# A helical minibinder on the strands of a tail fiber protein

The surface this binder covers is a face of β-strands bordered by loops, where nonpolar side chains lie among polar groups and exposed backbone. It belongs to a tail fiber protein from an unclassified Caudoviricetes phage. Every structure and outcome here comes from computational prediction rather than measurement, and real binding may differ.

Target sequence: MPWRDIHLGKNTANMWASNGTAHIHVQTSDINLTGWDSYATVAYVNNSAFHPATQQGINAGTANGYFPTFLGVYPDGNVKIGYAGGQVGGRSVLSVLTYDIG

Starting binder sequence: SQKIVKAMQKANDSARKSLKKMLDDGVKEFPFDADKVKELYALLDEMEALDKESKKIFKKDKKAFKEIKKIFKKIFKARLKFLNIFDKLEKAQN

Modelled complex:
Amino acid sequence: MPWRDIHLGKNTANMWASNGTAHIHVQTSDINLTGWDSYATVAYVNNSAFHPATQQGINAGTANGYFPTFLGVYPDGNVKIGYAGGQVGGRSVLSVLTYDIG
Amino acid sequence: SQKIVKAMQKANDSARKSLKKMLDDGVKEFPFDADKVKELYALLDEMEALDKESKKIFKKDKKAFKEIKKIFKKIFKARLKFLNIFDKLEKAQN
Repeated sequence: MPWRDIHLGKNTANMWASNGTAHIHVQTSDINLTGWDSYATVAYVNNSAFHPATQQGINAGTANGYFPTFLGVYPDGNVKIGYAGGQVGGRSVLSVLTYDIG
Repeated sequence: SQKIVKAMQKANDSARKSLKKMLDDGVKEFPFDADKVKELYALLDEMEALDKESKKIFKKDKKAFKEIKKIFKKIFKARLKFLNIFDKLEKAQN
């Protein structure tokens, strides 16, 4: 499966898949972690063949300040960073989400 | 706080396992440079050792936040180095 750039905005996000397993490498630009259950969309899986059947995700954290976040990929192809704490600006997330496509 | 330390330990563990799976899949799929693959597995071993160290320190002293944060910084540096090397390996596969 070919490697593919899937970033949105100023983020770096790449994905590739092998044998029904996909890998999304995310390195976001500075994002504002805002409000309760606020989710920032940082990438879009631009091939529906690689959209998961159900929400997939991992615990992630910011590269600075070490704020725990959720990194998820959704059936609609959106890749999102979630944060349940108070408002925190200027953070980036660096992680890899590995998921079963189907 | 102690909740934040536990959540970050979970995040670090999840990221390391994802990186390992990505590398395992990559070496099956592509003829990656053997020396770079060896370096990537060594970085995973380093991350695992640091994960275990952070958990050991936290088990001994639930308030050792300064020491644990230093370990988190080392884990993040290793992860960045891993991803920089892996991106170069993937880009070479044309």

The 94-residue binder lays its first and third helices across this face. Helix 1 runs from target Y66 and P68, past N59 and V96, to W16 and H23. Helix 3 travels from target Y66 over L94 to W3. Each mutant is made from, and compared with, the best design so far, called the incumbent.

## Helix 3 and the strand face

The first mutant carries K73I, and its predicted affinity for the target worsens. Binder K73, on helix 3, only grazes target Y66. The mutant cannot be placed reliably on the target, and so marginal a contact does not explain the loss.

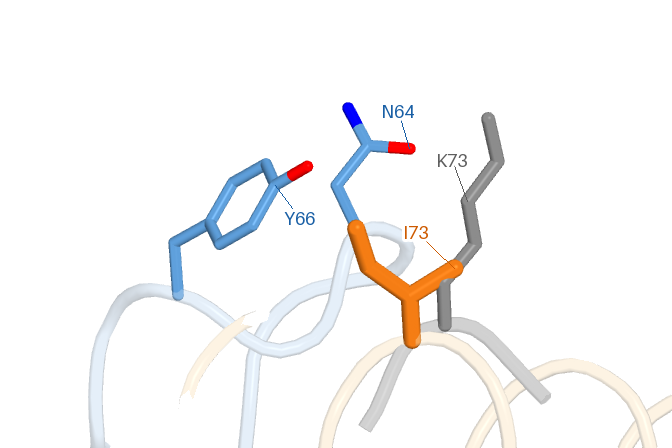
K73I beside target N64 and Y66, with the old side chain in gray, the new one in orange and target residues in blue. These views use one predicted model apiece and draw its polar contacts as dashes; some don't hold up in repeat predictions, and the text doesn't count them.

L83P is computed to be strongly unfavorable. Binder L83 rests against target H25 and L94, and no dependable binding arrangement emerges with proline. Proline lacks the backbone NH that a helix needs, so it probably distorts helix 3 as well as removing the leucine's packing.

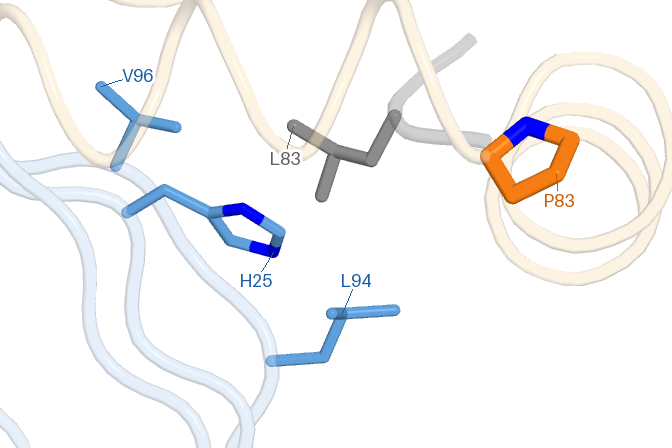
L83P overlaid on the earlier design's pose, with target H25, L94 and V96.

For the R79M mutant, modelled affinity declines. Binder R79 lies against target L94 and hydrogen-bonds to its backbone. The mutant's placement is uncertain, but methionine has no side-chain donor to make that bond, a plausible reason for the decline.

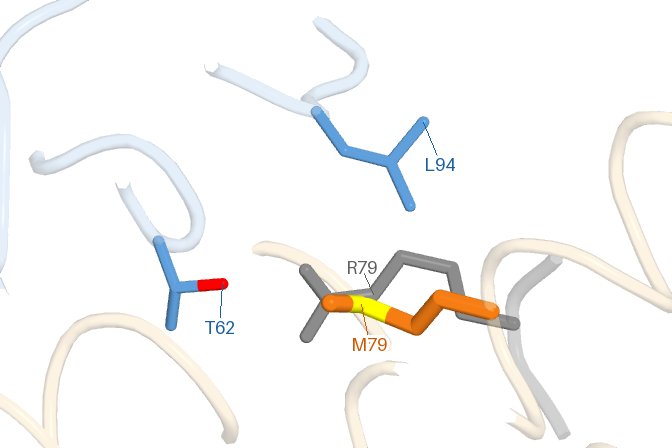
R79M with target T62 and L94.

What happens with D25E and F72Y is that predicted binding goes down. Binder D25, on helix 1, touches target W16 and H23 and hydrogen-bonds to the histidine, while binder F72 meets target Y66. Both edits are conservative, adding a methylene and a hydroxyl, yet the complex becomes uncertain. Neither can be blamed alone.

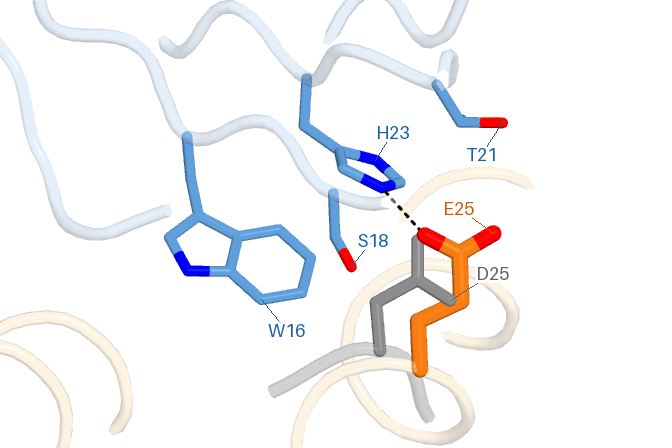
D25E with target W16, S18, T21 and H23.

With R79Y and D87Y applied, binding is expected to be reduced. Binder D87 has no steady partner, whereas R79 bonds to the backbone of target L94. There is no trustworthy pose to inspect, although the result fits the idea that the arginine is hard to replace.

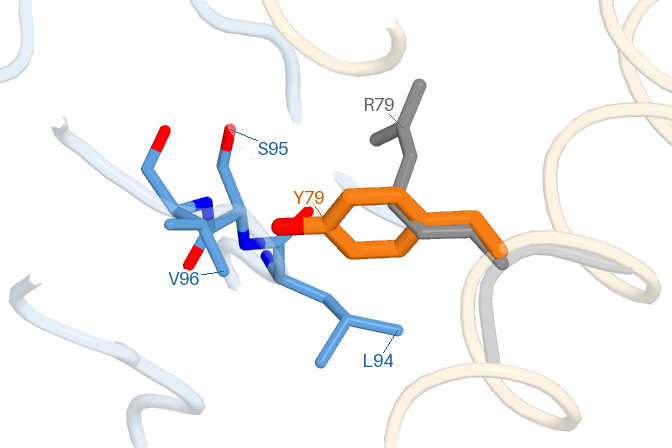
R79Y overlaid on the earlier design's pose, with target L94, S95 and V96.

The binder is next modified through M22I and K73W, and its predicted affinity falls. Binder M22 nestles among target W16, H23 and V96, while K73 skims target Y66. Branched isoleucine may fit less well than flexible methionine, but the paired edit and an unresolved pose leave this open.

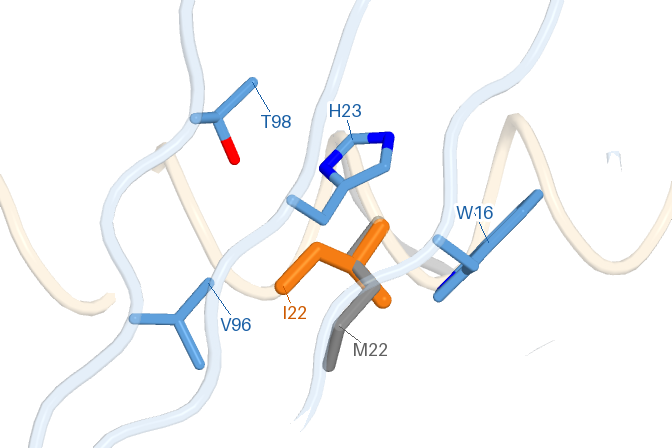
M22I overlaid on the earlier design's pose, with target W16, H23, V96 and T98.

The next mutant carries F76Y, and predicted affinity is maintained. Binder F76, on helix 3, contacts target T62, A63 and L94, and tyrosine retains A63 and L94. The shared aromatic ring seems sufficient, with no evident benefit from the hydroxyl. The edit is not kept.

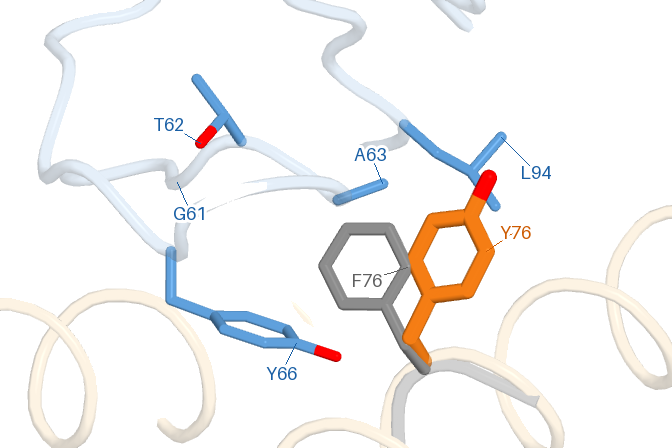
F76Y with target G61, T62, A63, Y66 and L94.

Q2E together with F76Y has essentially no computed effect. Binder position 2 makes no lasting target contact as either residue, and the tyrosine packs as before. Binder E90 gains a hydrogen bond to the backbone of target W3 without apparent benefit, so the starting design remains the incumbent.

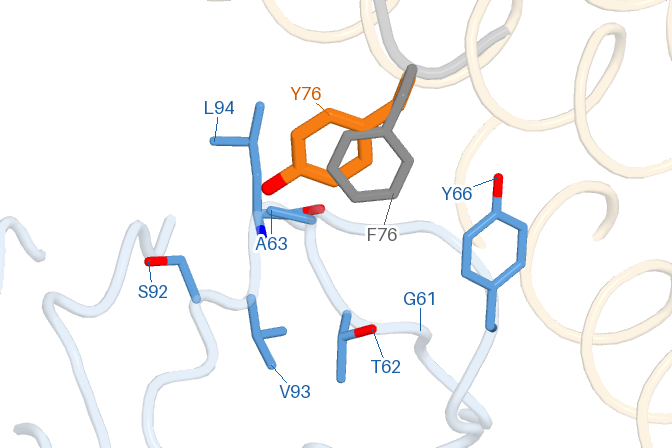
F76Y with nearby target residues, including T62, A63, Y66 and L94.

## Helix 1 and the bordering loops

For the mutant with S14I and D25V, predicted affinity declines sharply. Binder S14 touches target I58, and D25 hydrogen-bonds to target H23. Both replacements are nonpolar and β-branched, and valine cannot preserve that bond. Either could be costly, but the new contacts cannot be assigned with confidence.

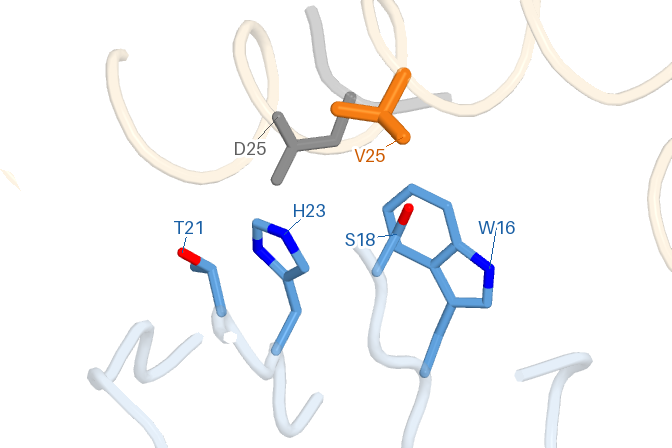
D25V with target W16, S18, T21 and H23.

What happens with I4R and S14E is that modelled binding goes up greatly. Binder I4 only brushes target Y66 and P68, whereas R4 settles against F67 and P68. At binder position 14, serine's contact with target I58 gives way to a glutamate that hydrogen-bonds to both backbone and side chain of target N59. Binder D87 also gains a bond to target N14.

The longer side chains appear to reach partners that the shorter ones miss, though their contributions cannot be separated. Both edits enter the new incumbent.

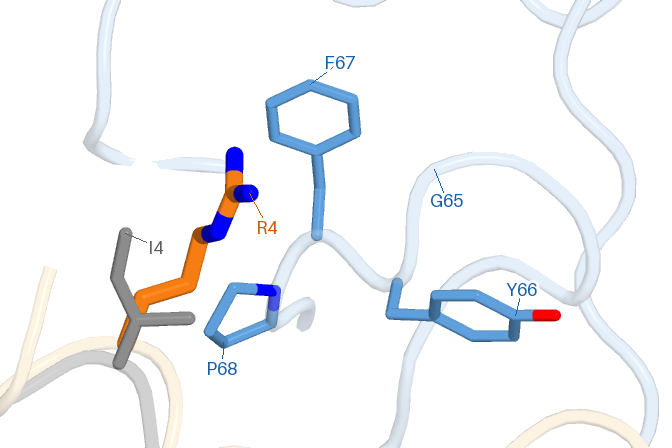
I4R with target G65, Y66, F67 and P68.

With F76K applied, binding is predicted to be reduced. Binder F76 now spans target T62, A63, Y66 and L94. Lysine touches only A63, bonding to its backbone. Elsewhere, binder R4 gains a bond to target G65 while other contacts lapse, including binder M8 against target P68. Since tyrosine is tolerated here, broad aromatic packing is probably what matters.

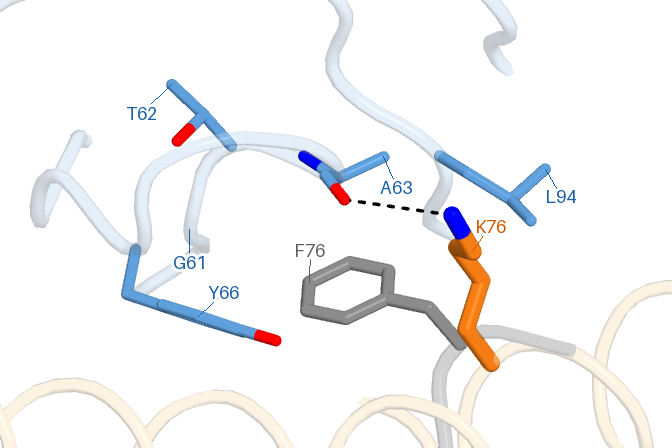
F76K with target G61, T62, A63, Y66 and L94.

## Around the target's tryptophans and histidines

Modified through E29H and L83Y, the binder falls steeply in predicted affinity. Binder H29 keeps glutamate's hydrogen bond to target S18 but not its packing, and Y83 still meets target H25 and L94. Binder F76 loses touch with target Y66. These modest changes do not explain so large a drop, although crowding by the bulkier tyrosine is one possibility.

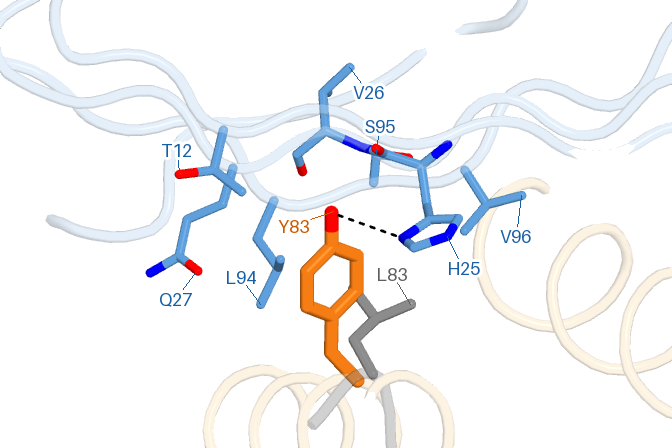
L83Y with surrounding target residues, including H25, Q27, L94 and V96.

The next edit is E90M, and computed affinity improves. Near the end of helix 3, binder E90 lies against target W3 and hydrogen-bonds to target H25. Methionine gives up the bond and contacts both W3 and W16. Binder M22 and F86 now reach target W3 too, and R4 bonds to the backbone of target G65, although D25's packing with target H23 and D87's bond to target N14 lapse.

A flexible nonpolar side chain plausibly suits the indole rings better than a carboxylate, which is costly to strip of water. E90M is carried forward.

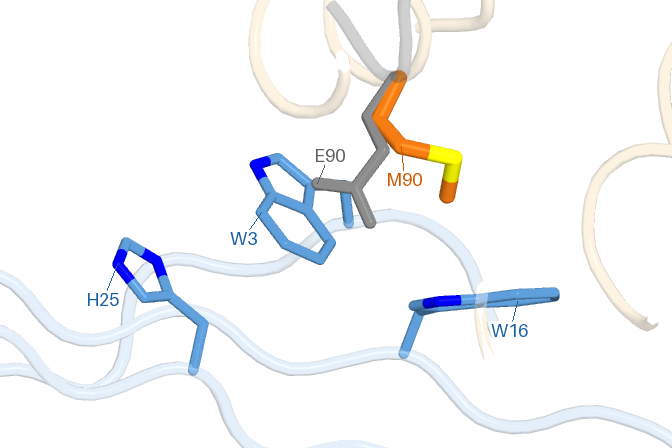
E90M with target W3, W16 and H25.

## Along the length of both helices

R4K paired with K69E has little or no predicted effect. Binder K4 preserves the bond to target G65's backbone and the contact with P68, while trading F67 for Y66. Binder position 69 touches target Y66 with either charge, which suggests that charge is not decisive there. The incumbent stays.

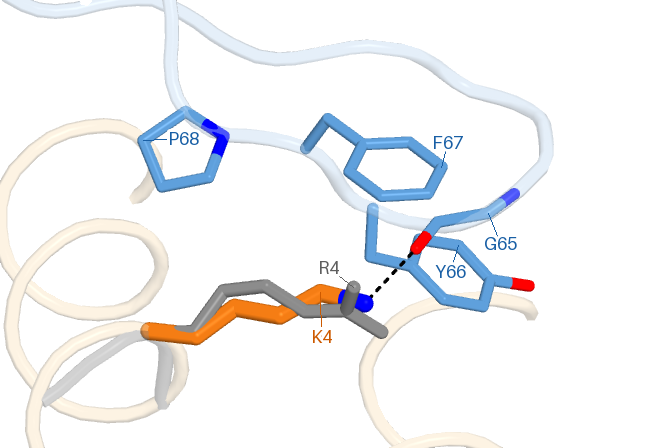
R4K with target G65, Y66, F67 and P68.

For the mutant with A11I and K73I, modelled affinity declines severely. Binder A11 sits against target N59 and A60. Isoleucine reaches P68 as well, but binder R4 loses its bond to target G65, E14 its packing with target N59, and F76 its contact with target T62. Binder position 73 still only grazes target Y66. Extra bulk at 11 may wedge helix 1 outward, though K73I was unfavorable alone and may share the blame.

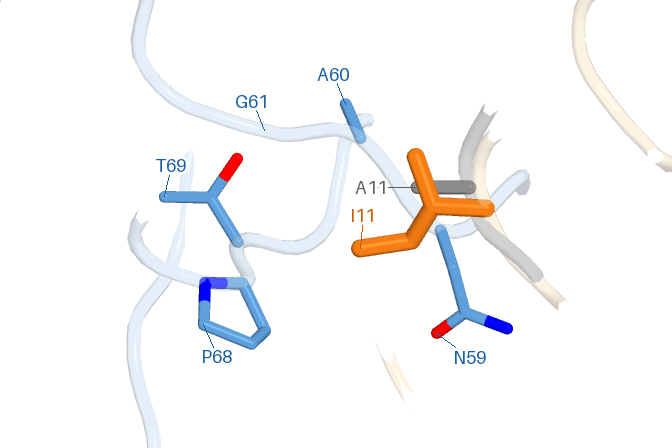
A11I with target N59, A60, G61, P68 and T69.

What happens with E29D and R79L is that predicted binding goes far down. Binder D29 still bonds to target S18, while L79 touches target L94 but loses arginine's bond to its backbone. Other contacts shift: binder S18 gains bonds to target T98, and R4 loses its bond to target G65. Every mutant replacing R79 fares worse, which points toward its backbone bond without excluding a cost from E29D.

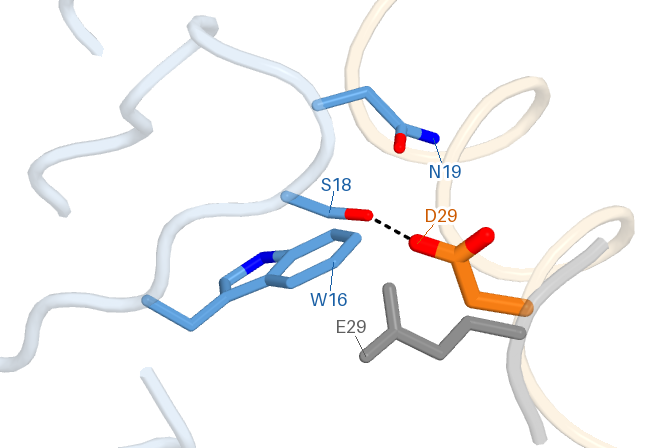
E29D with target W16, S18 and N19.

With F30V and F86D applied, expected binding is reduced. In the loop after helix 1, binder F30 contacts target W16, whereas valine meets target M1. Binder F86 covers target W3 and W16, whereas aspartate turns to bond with target H25. Binder M22 and D87 also lose contact with W3. Uncovering the tryptophans probably costs more than the new polar contacts return.

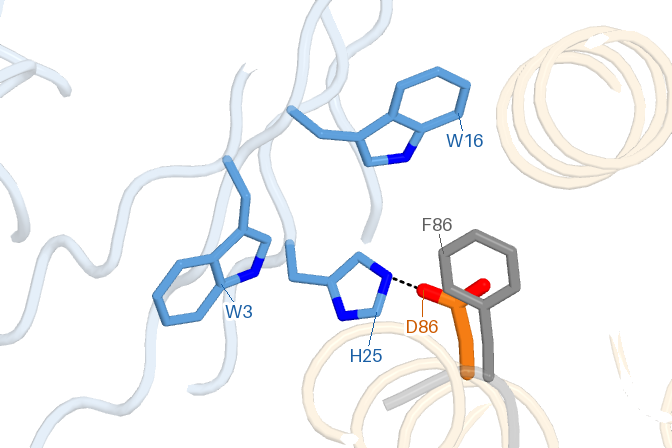
F86D with target W3, W16 and H25.

The binder is modified through A15Q and D87A, and its predicted affinity rises. Binder A15 scarcely reaches target S95. Glutamine lies against that serine, hydrogen-bonds to it, and also bonds to the backbones of target N59 and V96. Its amide both donates and accepts, which suits bridging two strands.

Binder A87 replaces aspartate's bond to target W3 with nonpolar packing. Binder S18 gains bonds to target T98 while losing its packing with V96, and binder M22 leaves target W3. The glutamine network is an attractive explanation, but neither edit is tested alone. Both are carried forward.

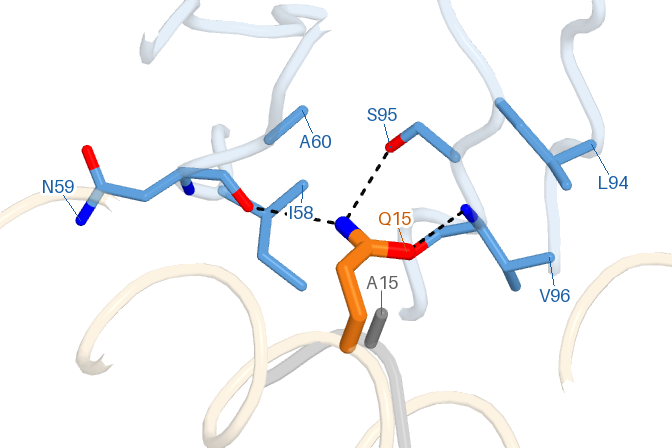
A15Q with target I58, N59, A60, L94, S95 and V96.

The next mutant carries K21A and E29I, and predicted affinity is maintained. Binder A21 touches target T98 as lysine does, while I29 exchanges a hydrogen bond to target S18 for contact with target W16. Neither charged side chain appears essential, though opposing effects could cancel. The incumbent is retained.

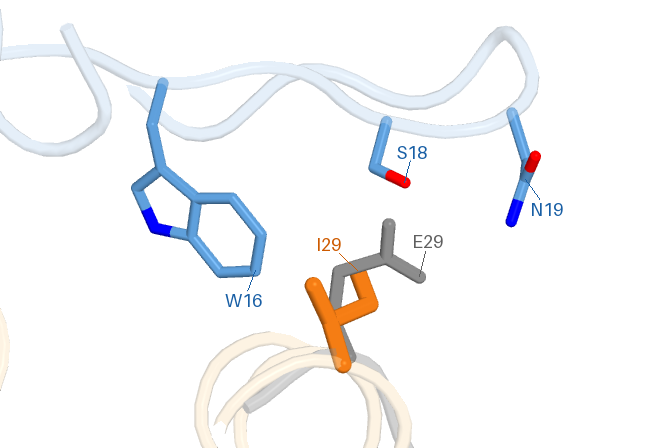
E29I with target W16, S18 and N19.

## The interface as a whole

The best design combines I4R, S14E, A15Q, D87A and E90M. It is predicted to bind far better than the start, with a confidently modelled interface.

Its sequence: SQKRVKAMQKANDEQRKSLKKMLDDGVKEFPFDADKVKELYALLDEMEALDKESKKIFKKDKKAFKEIKKIFKKIFKARLKFLNIFAKLMKAQN

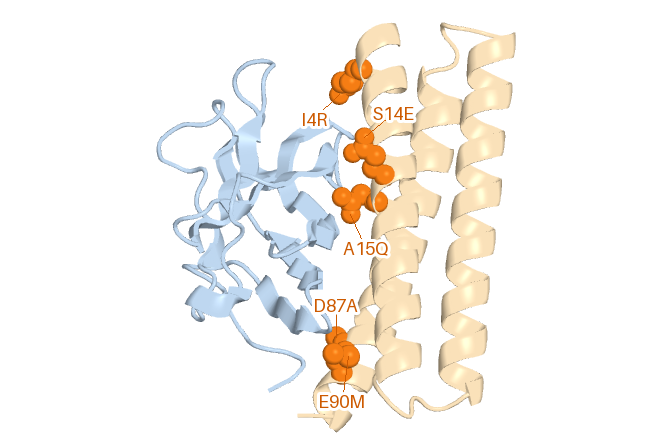
The whole final complex, with the target in pale blue, the binder in pale orange and side chains that differ from the start as orange spheres.

On helix 1, the predictions favor long polar side chains that reach the target's backbone: arginine or perhaps lysine at 4 for G65, glutamate at 14 for N59, and glutamine at 15 between N59 and V96. Each was assessed alongside another edit. On helix 3, they favor keeping arginine at 79, bonded to the backbone of target L94.

Around target W3 and W16, they favor nonpolar cover from binder M22, F30, F86, A87 and M90, with the clearest evidence for M90. Binder position 76 suits an aromatic ring, either phenylalanine or tyrosine, and the best design keeps alanine at 11, aspartate at 25 and leucine at 83. Positions 2, 21 and 69 seem more permissive.

The predictions argue against proline at 83, lysine at 76, isoleucine at 73 and replacing R79. Less directly, the paired edits caution against extra bulk at 11 or 83, altering D25, and taking aromatic rings away from the target's tryptophans.